# Substitutions in a nanobody against lipoate–protein ligase

The target was a lipoate–protein ligase from unclassified Candidatus Micrarchaeota.

Target sequence: MRDGRNIYKAQKLIKVKVKYDDRIREIEINGDFFLHPEESIADLERMLVGVETNKEKIRQKVKEFLSSGVEAFGFDAETMSEAIIGAIKVD

Starting nanobody, numbered sequentially along the chain: QLQLVESGGGLVQAGGSLRLSCTASGSVISMGWFRQGPGKEREFVASINVYDGSTYYVDSVKGRFTISRDNAKNTLYLQMNSLKSEDTAVYYCAAVSESGGRYHSHWGKGTRVTVSS

Predicted complex (target, then binder):
């Protein structure tokens, strides 16, 4: 079990804290992006638990979240997945 | 319990101007304006970073709308010029705060803007 963190500059700032092995086990996502409903960030965090530590798997899950009717400004599936994978050391 | 209170909405003829205001009751790190037109989803209009003052606008309002902030009053403004009927919407103030190690988005109740032709 490893800990990782990253600060990534998309249109807005994304801060990630993650606990992982070959999969995400816990994740916390913060930043000055706008999200409506605000509480939906917890849904994204929950959806990411159990996802493989692989950029494309993470990107697809973020895309699924963004397609659920939430309104977001400051990140997209590409930039959020970059922020998350940047907190993860593979090997 | 961050409160966001918008004001300045109203009825205006096309080509006219309005200035929206939003006062925050506590510390914020970013503020912005969103709008929801009749039968449409809520869309981003403009934002300002409280820290460095950088601004962003949706393309449809560039050159017509100006976002600004009075730091002393903790008040966000949106100067809307050359208004068009498609600008008719409820305009929502939004802000991001930091509390308990987490960032939170906050939303006002909105102020209605109606642009008549």
């Amino acid at each position: 079990m490893r800990d990782g963190r990253n600060i990534y500059k998309a249109q807005k700032l994304i801060k990630v804290k993650v606990k992982y092995d070959d999969r995400i086990r816990e994740i916390e996502i913060n930043g000055d992006f706008f999200l409506h409903p605000e509480e939906s960030i917890a849904d994204l965090e929950r959806m990411l638990v159990g996802v493989e530590t692989n950029k494309e798997k993470i990107r697809q899950k973020v895309k699924e979240f963004l397609s659920s009717g939430v309104e977001a400004f400051g990140f997209d599936a590409e930039t959020m997945s970059e922020a998350i994978i940047g907190a993860i050391k593979v090997d | 319990q961050l409160q966001l209170v918008e004001s300045g909405g109203g009825l205006v003829q096309a080509g006219g101007s309005l200035r929206l205001s939003c006062t925050a009751s506590g510390s914020v790190i970013s503020m912005g304006w969103f709008r929801q037109g009749p039968g449409k989803e809520r869309e981003f209009v403009a934002s300002i970073n409280v820290y460095d003052g950088s601004t962003y606008y949706v393309d449809s309002v560039k050159g017509r709308f100006t976002i600004s902030r009075d730091n002393a009053k903790n008040t966000l403004y949106l100067q809307m010029n050359s208004l068009k009927s498609e600008d008719t919407a409820v305009y929502y103030c939004a802000a991001v705060s930091e509390s308990g190690g987490r960032y939170h988005s906050h939303w006002g109740k909105g102020t209605r803007v109606t642009v008549s032709s």

All structures and effects described here were predicted by computation, and none was checked by experiment.

## Round 1: I29→Y + G101→E

Predicted affinity was lower with I29→Y + G101→E than for the starting design. Binder Y29 lay against target D32, as isoleucine had. Binder E101 formed a salt bridge with target K17 and a backbone hydrogen bond to N30, where glycine had made only glancing contact. However, binder S30 lost its hydrogen bond to target K12, and binder R102 lost its bond to the backbone of target I29. These losses may have outweighed the gains. The starting design remained the parent, the best design so far and the basis for the next round.

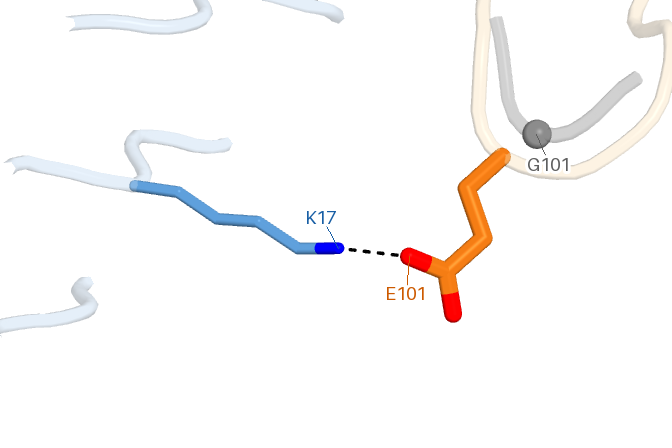
Binder G101→E near target K17, with the old side chain in gray, the new one in orange and target residues in blue. Here and below, any dashes link polar atoms that lie close in one sampled model; the text counts only contacts that most of the models share.

## Round 2: A94→F

The substitution A94→F was expected to hurt. Binder A94 had rested against target F34, and the variant could not be placed reliably on the target. A phenyl ring may have been too bulky for a space that suited a methyl group. Alanine stayed.

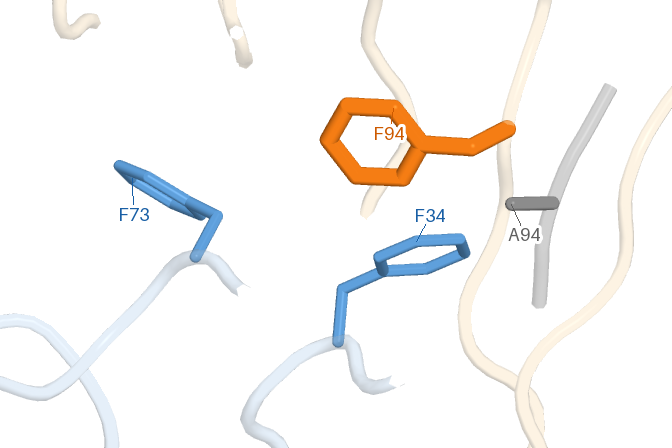
Binder A94→F beside target F34 and F73.

## Round 3: S30→T

With S30→T, predicted affinity was much higher. Serine had hydrogen-bonded to target K12, whereas threonine sat against target D32 and F34. Its extra methyl group probably gave a closer fit beside the aromatic ring. Elsewhere, binder S105 exchanged contact with target E38 for L35, binder W107 reached target F73, and binder R42 lost a backbone hydrogen bond to target E71. This variant became the parent.

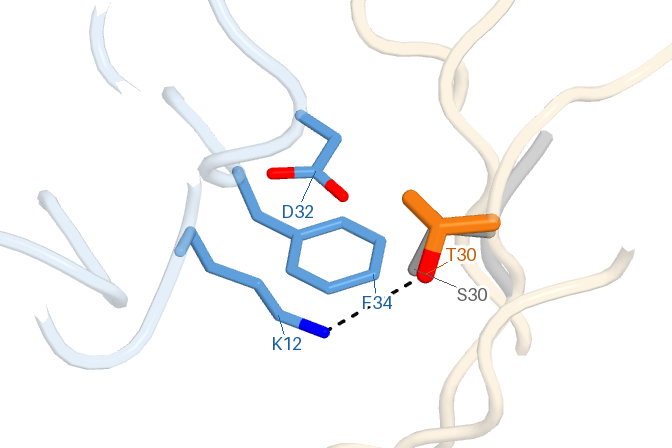
Binder S30→T with target K12, D32 and F34.

## Round 4: Y103→P + S105→R

The pair Y103→P + S105→R lowered predicted affinity sharply. Binder Y103 had hydrogen-bonded to target K15 and, through its backbone, to N30, while binder S105 had bonded to the backbone of target L35. The variant's placement was uncertain. Proline restricts the backbone and arginine needs far more room than serine, so either could have disturbed the loop. Neither was kept.

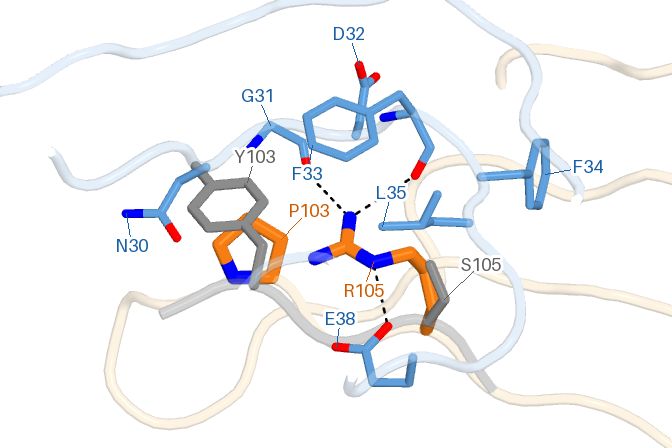
Binder Y103→P + S105→R alongside target N30 through L35 and E38.

## Round 5: I29→E + S105→Y

Together, I29→E + S105→Y were expected to help. Binder I29 had only grazed target D32 in the parent, and E29 found no consistent partner. Binder Y105 replaced serine's hydrogen bond to the backbone of target L35 with one to the backbone of G31, and nestled against target F33, L35 and I41. Covering this hydrophobic patch while retaining a polar anchor was the likelier source of the gain, although the substitutions were not separated. Both were carried forward.

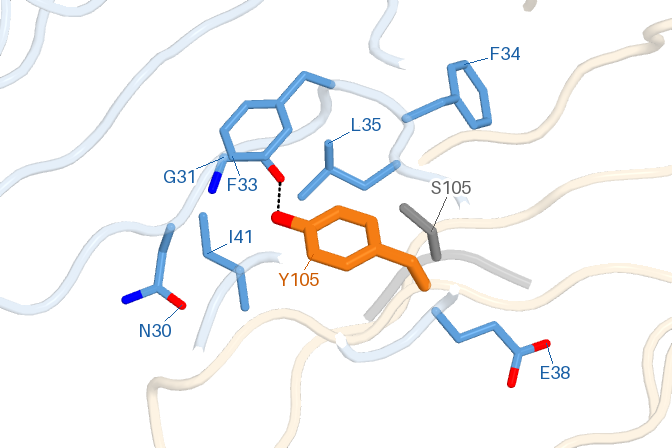
Binder S105→Y among target residues including G31, F33, L35 and I41.

## Round 6: Y105→M

Y105→M gave a much lower predicted affinity than the new parent, and no dependable arrangement of the complex emerged. Methionine is hydrophobic, but it lacks tyrosine's flat ring and hydroxyl. The result suggested that hydrophobicity alone was insufficient at the patch around target L35. Tyrosine was retained.

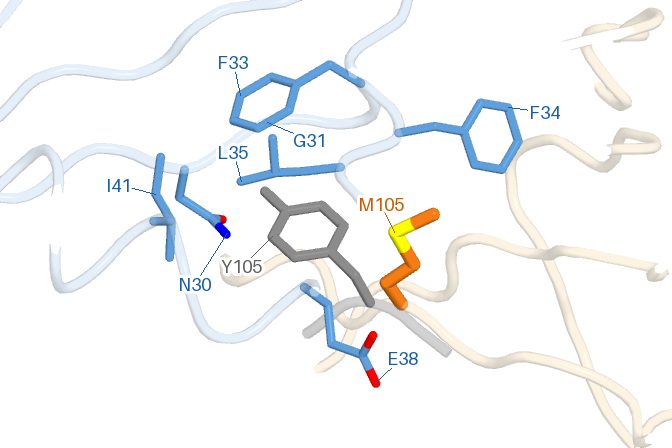
Binder Y105→M near target G31, F33, L35 and I41.

## Round 7: Y105→M + H106→A

The combination Y105→M + H106→A was expected to hurt badly, and the parent stood. Binder H106 had only brushed target E38, and the variant's position was again unresolved. Since methionine alone had already been costly, the round said little about histidine, except that replacing it with alanine brought no rescue.

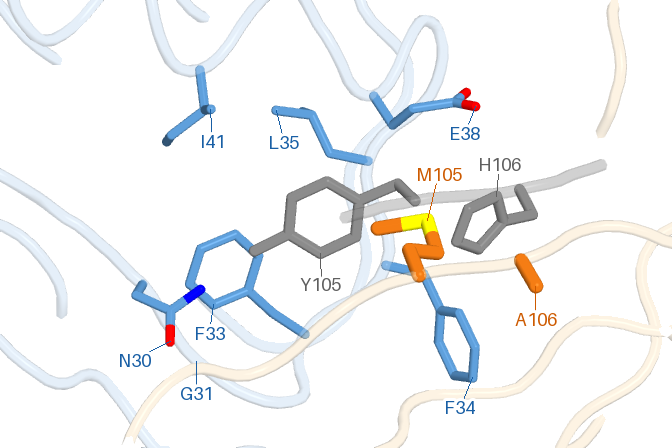
Binder Y105→M + H106→A with target residues including F33, L35, E38 and I41.

## Round 8: S47→N + R102→N

Predicted affinity fell steeply with S47→N + R102→N. Binder S47 had touched target F34. Binder R102 had lain along target E28, hydrogen-bonded to N30 and the I29 backbone, and formed a salt bridge with E45. The variant's contacts could not be assigned with confidence, but a short, neutral asparagine seemed unlikely to replace that network. The change at position 47 may also have contributed, and both were dropped.

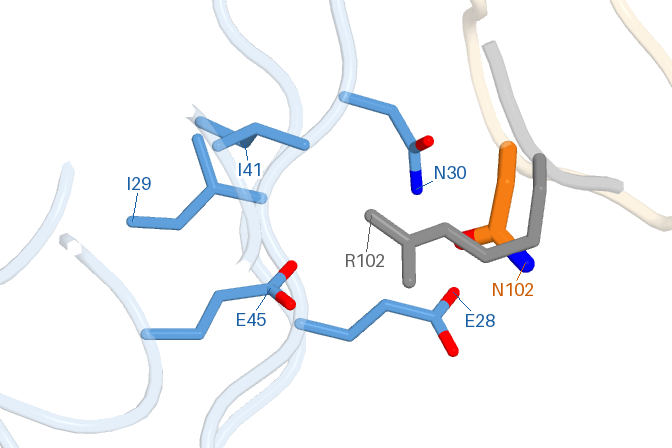
Binder R102→N, superimposed on the parent's pose, with target E28, I29, N30, I41 and E45.

## Round 9: Y103→W

For Y103→W, predicted affinity was far lower. Tryptophan preserved the backbone hydrogen bond to target N30 and the contacts with N30, G31 and D32. The hydrogen bond to target K15 disappeared, however, and binder R42 lost contact with target H36. Tyrosine's hydroxyl can accept a hydrogen bond from lysine, which probably explained why another aromatic ring was a poor replacement. The parent kept Y103.

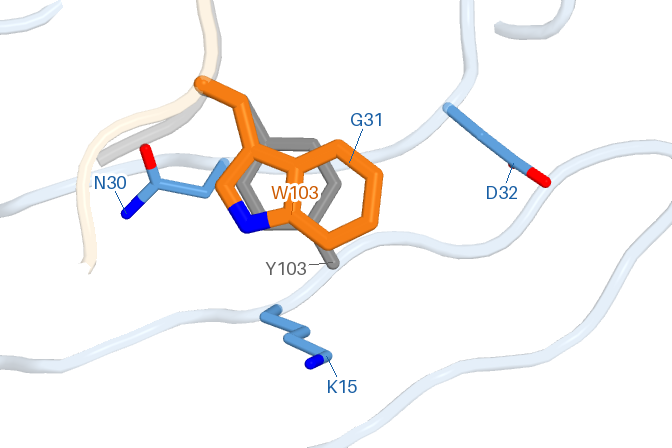
Binder Y103→W beside target K15, N30, G31 and D32.

## Round 10: R102→K + Y105→R

R102→K + Y105→R was expected to hurt greatly and was not adopted. No trustworthy model of the complex was obtained. Lysine retained the charge at binder position 102 but lacked arginine's broad hydrogen-bonding group, while arginine at 105 put a charge where tyrosine had met hydrophobic target residues. Either could have been responsible.

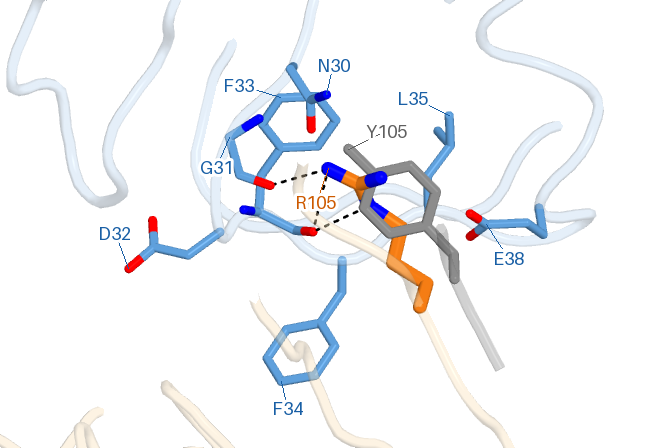
Binder Y105→R alongside target N30 through L35 and E38.

## Round 11: T30→Q + R102→L

A large drop in predicted affinity followed T30→Q + R102→L. Binder Q30 kept threonine's contact with target F34 and added hydrogen bonds to K12 and D32. Binder L102 merely rested on target N30, without arginine's hydrogen bonds or its salt bridge to E45. Among other shifts, binder Y103 lost its bond to target K15 and binder Y105 left target I41. The losses along this loop appeared to exceed any benefit from glutamine, and the parent was unchanged.

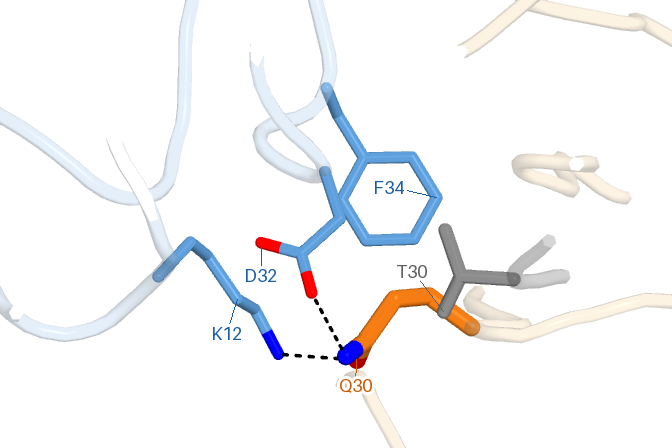
Binder T30→Q with target K12, D32 and F34.

## Round 12: V50→W + Y56→E

Predicted affinity was higher with V50→W + Y56→E. Neither valine nor tryptophan at binder position 50 engaged the target consistently. Binder Y56 had only skimmed target Q11, whereas E56 formed a salt bridge with target K12. Binder R102 also settled against target N30, while binder G101 lost a backbone hydrogen bond to it. The new charge pair was a plausible explanation, though an indirect effect of W50 could not be excluded. Both substitutions entered the parent.

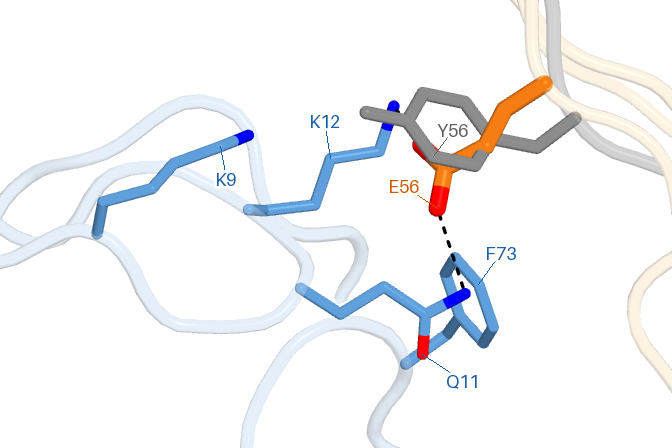
Binder Y56→E near target K9, Q11, K12 and F73.

## Round 13: M31→I + R102→W

The variant with M31→I + R102→W had much lower predicted affinity and was set aside. Binder M31 had made marginal contact with target F34, whereas binder R102 had formed salt bridges with both target E28 and E45 in this parent. The new geometry was uncertain, but a bulky, uncharged tryptophan seemed poorly matched to that acidic site. The effect of isoleucine was not isolated.

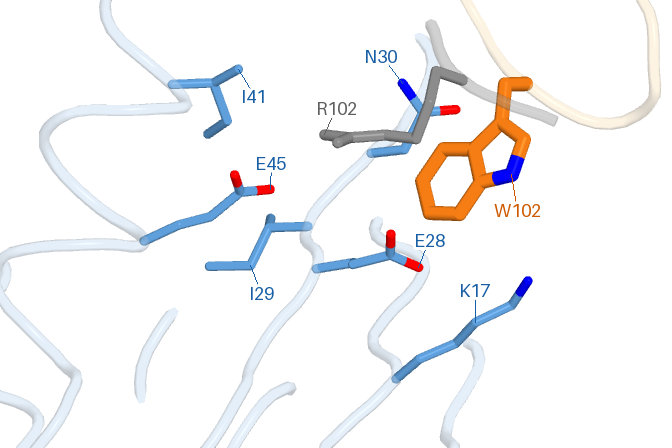
Binder R102→W among target residues including E28, I29, N30 and E45.

## Round 14: S47→V + Y105→G

S47→V + Y105→G was expected to hurt severely. Binder V47 touched target F34 and F73 but lacked the hydrogen bond to K12 that serine made in this parent. Binder G105 gave up tyrosine's contacts and only grazed target E38. Despite some new contacts with target K15 and D32, binder E56 lost its salt bridge and binder R102 lost part of its network. Both substitutions may have contributed, and neither was retained.

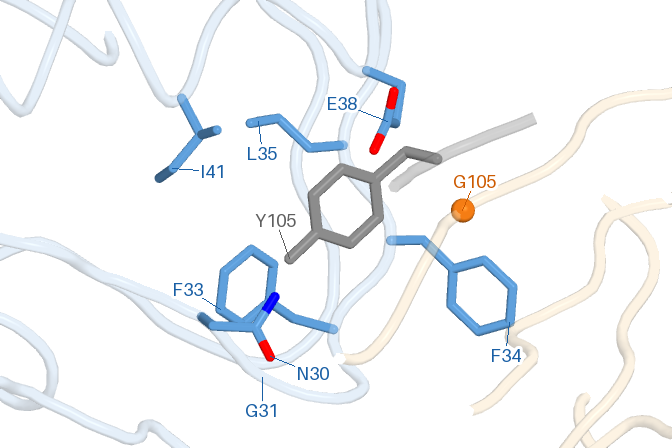
Binder Y105→G near target G31, F33, L35, E38 and I41.

## Round 15: Y105→K

With Y105→K, predicted affinity was far below the parent's, so tyrosine stayed. The variant had no well-defined position on the target. A flexible, charged lysine was presumably a poor substitute for a ring lying against target F33, L35 and I41.

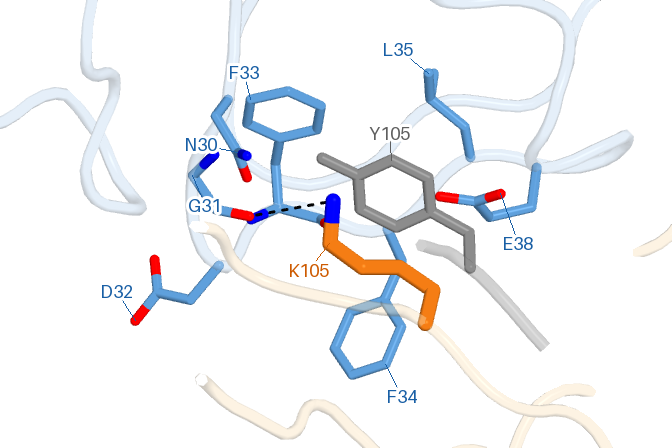
Binder Y105→K alongside target N30 through L35 and E38.

## Round 16: Y105→I

Y105→I lowered predicted affinity by a wide margin and was discarded. Its contacts could not be modelled reliably. Like methionine, isoleucine offered hydrophobic surface without a ring or hydroxyl. Serine and tyrosine, the residues tolerated here, had both hydrogen-bonded to the target backbone, suggesting that this anchor mattered alongside shape.

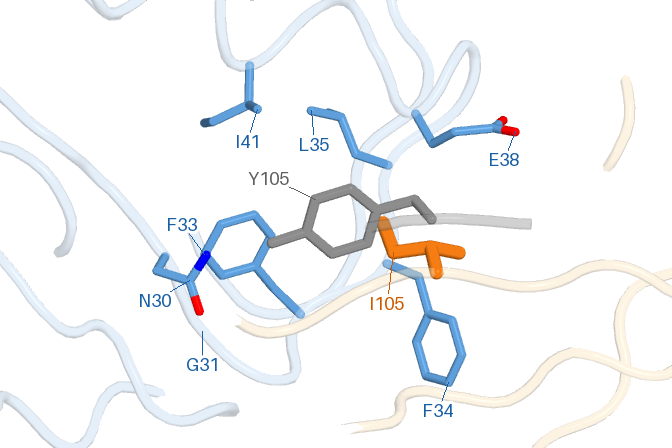
Binder Y105→I near target G31, F33, L35 and I41.

## The best design and what the target favored

The highest-ranked variant came from round 12 and carried I29→E + S30→T + V50→W + Y56→E + S105→Y. Its predicted affinity was much higher than the starting design's, and its interface was modelled with confidence.

Final sequence: QLQLVESGGGLVQAGGSLRLSCTASGSVETMGWFRQGPGKEREFVASINWYDGSTEYVDSVKGRFTISRDNAKNTLYLQMNSLKSEDTAVYYCAAVSESGGRYHYHWGKGTRVTVSS

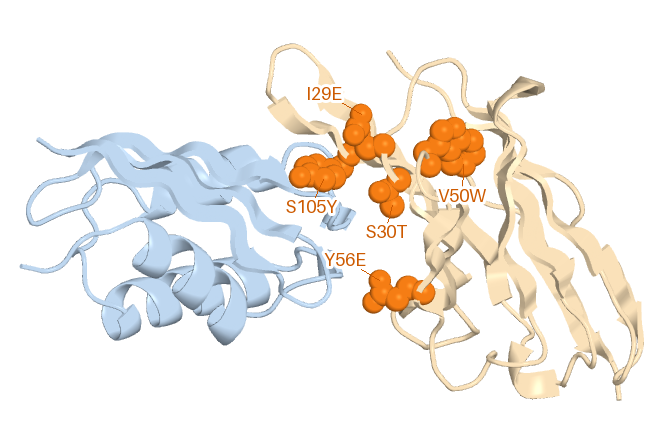
The final complex, with the target in pale blue, the binder in pale orange and side chains that differ from the start as orange spheres.

The predictions favored a binder loop anchored by R102, Y103 and Y105. Position 102 suited a long, positive side chain that could reach target E28 and E45 while donating hydrogen bonds. Position 103 suited a ring with a hydroxyl for target K15. At 105, tyrosine combined a hydrogen bond to the target backbone with coverage of target F33, L35 and I41.

Around target F34, the preferred binder residues were compact: threonine at 30, alanine at 94 and serine at 47, although the last was only varied in pairs. An acidic residue at binder position 56 appeared to complement target K12. Binder F34, F44, V96 and W107 supplied further hydrophobic contact, and binder R42 paired with target E71, but none of these was varied.

The predictions disfavored a bulky ring at binder position 94, every replacement tried for Y103 or Y105, and every variant lacking R102. New polar contacts did not appear to pay when they came at the cost of the network around that arginine.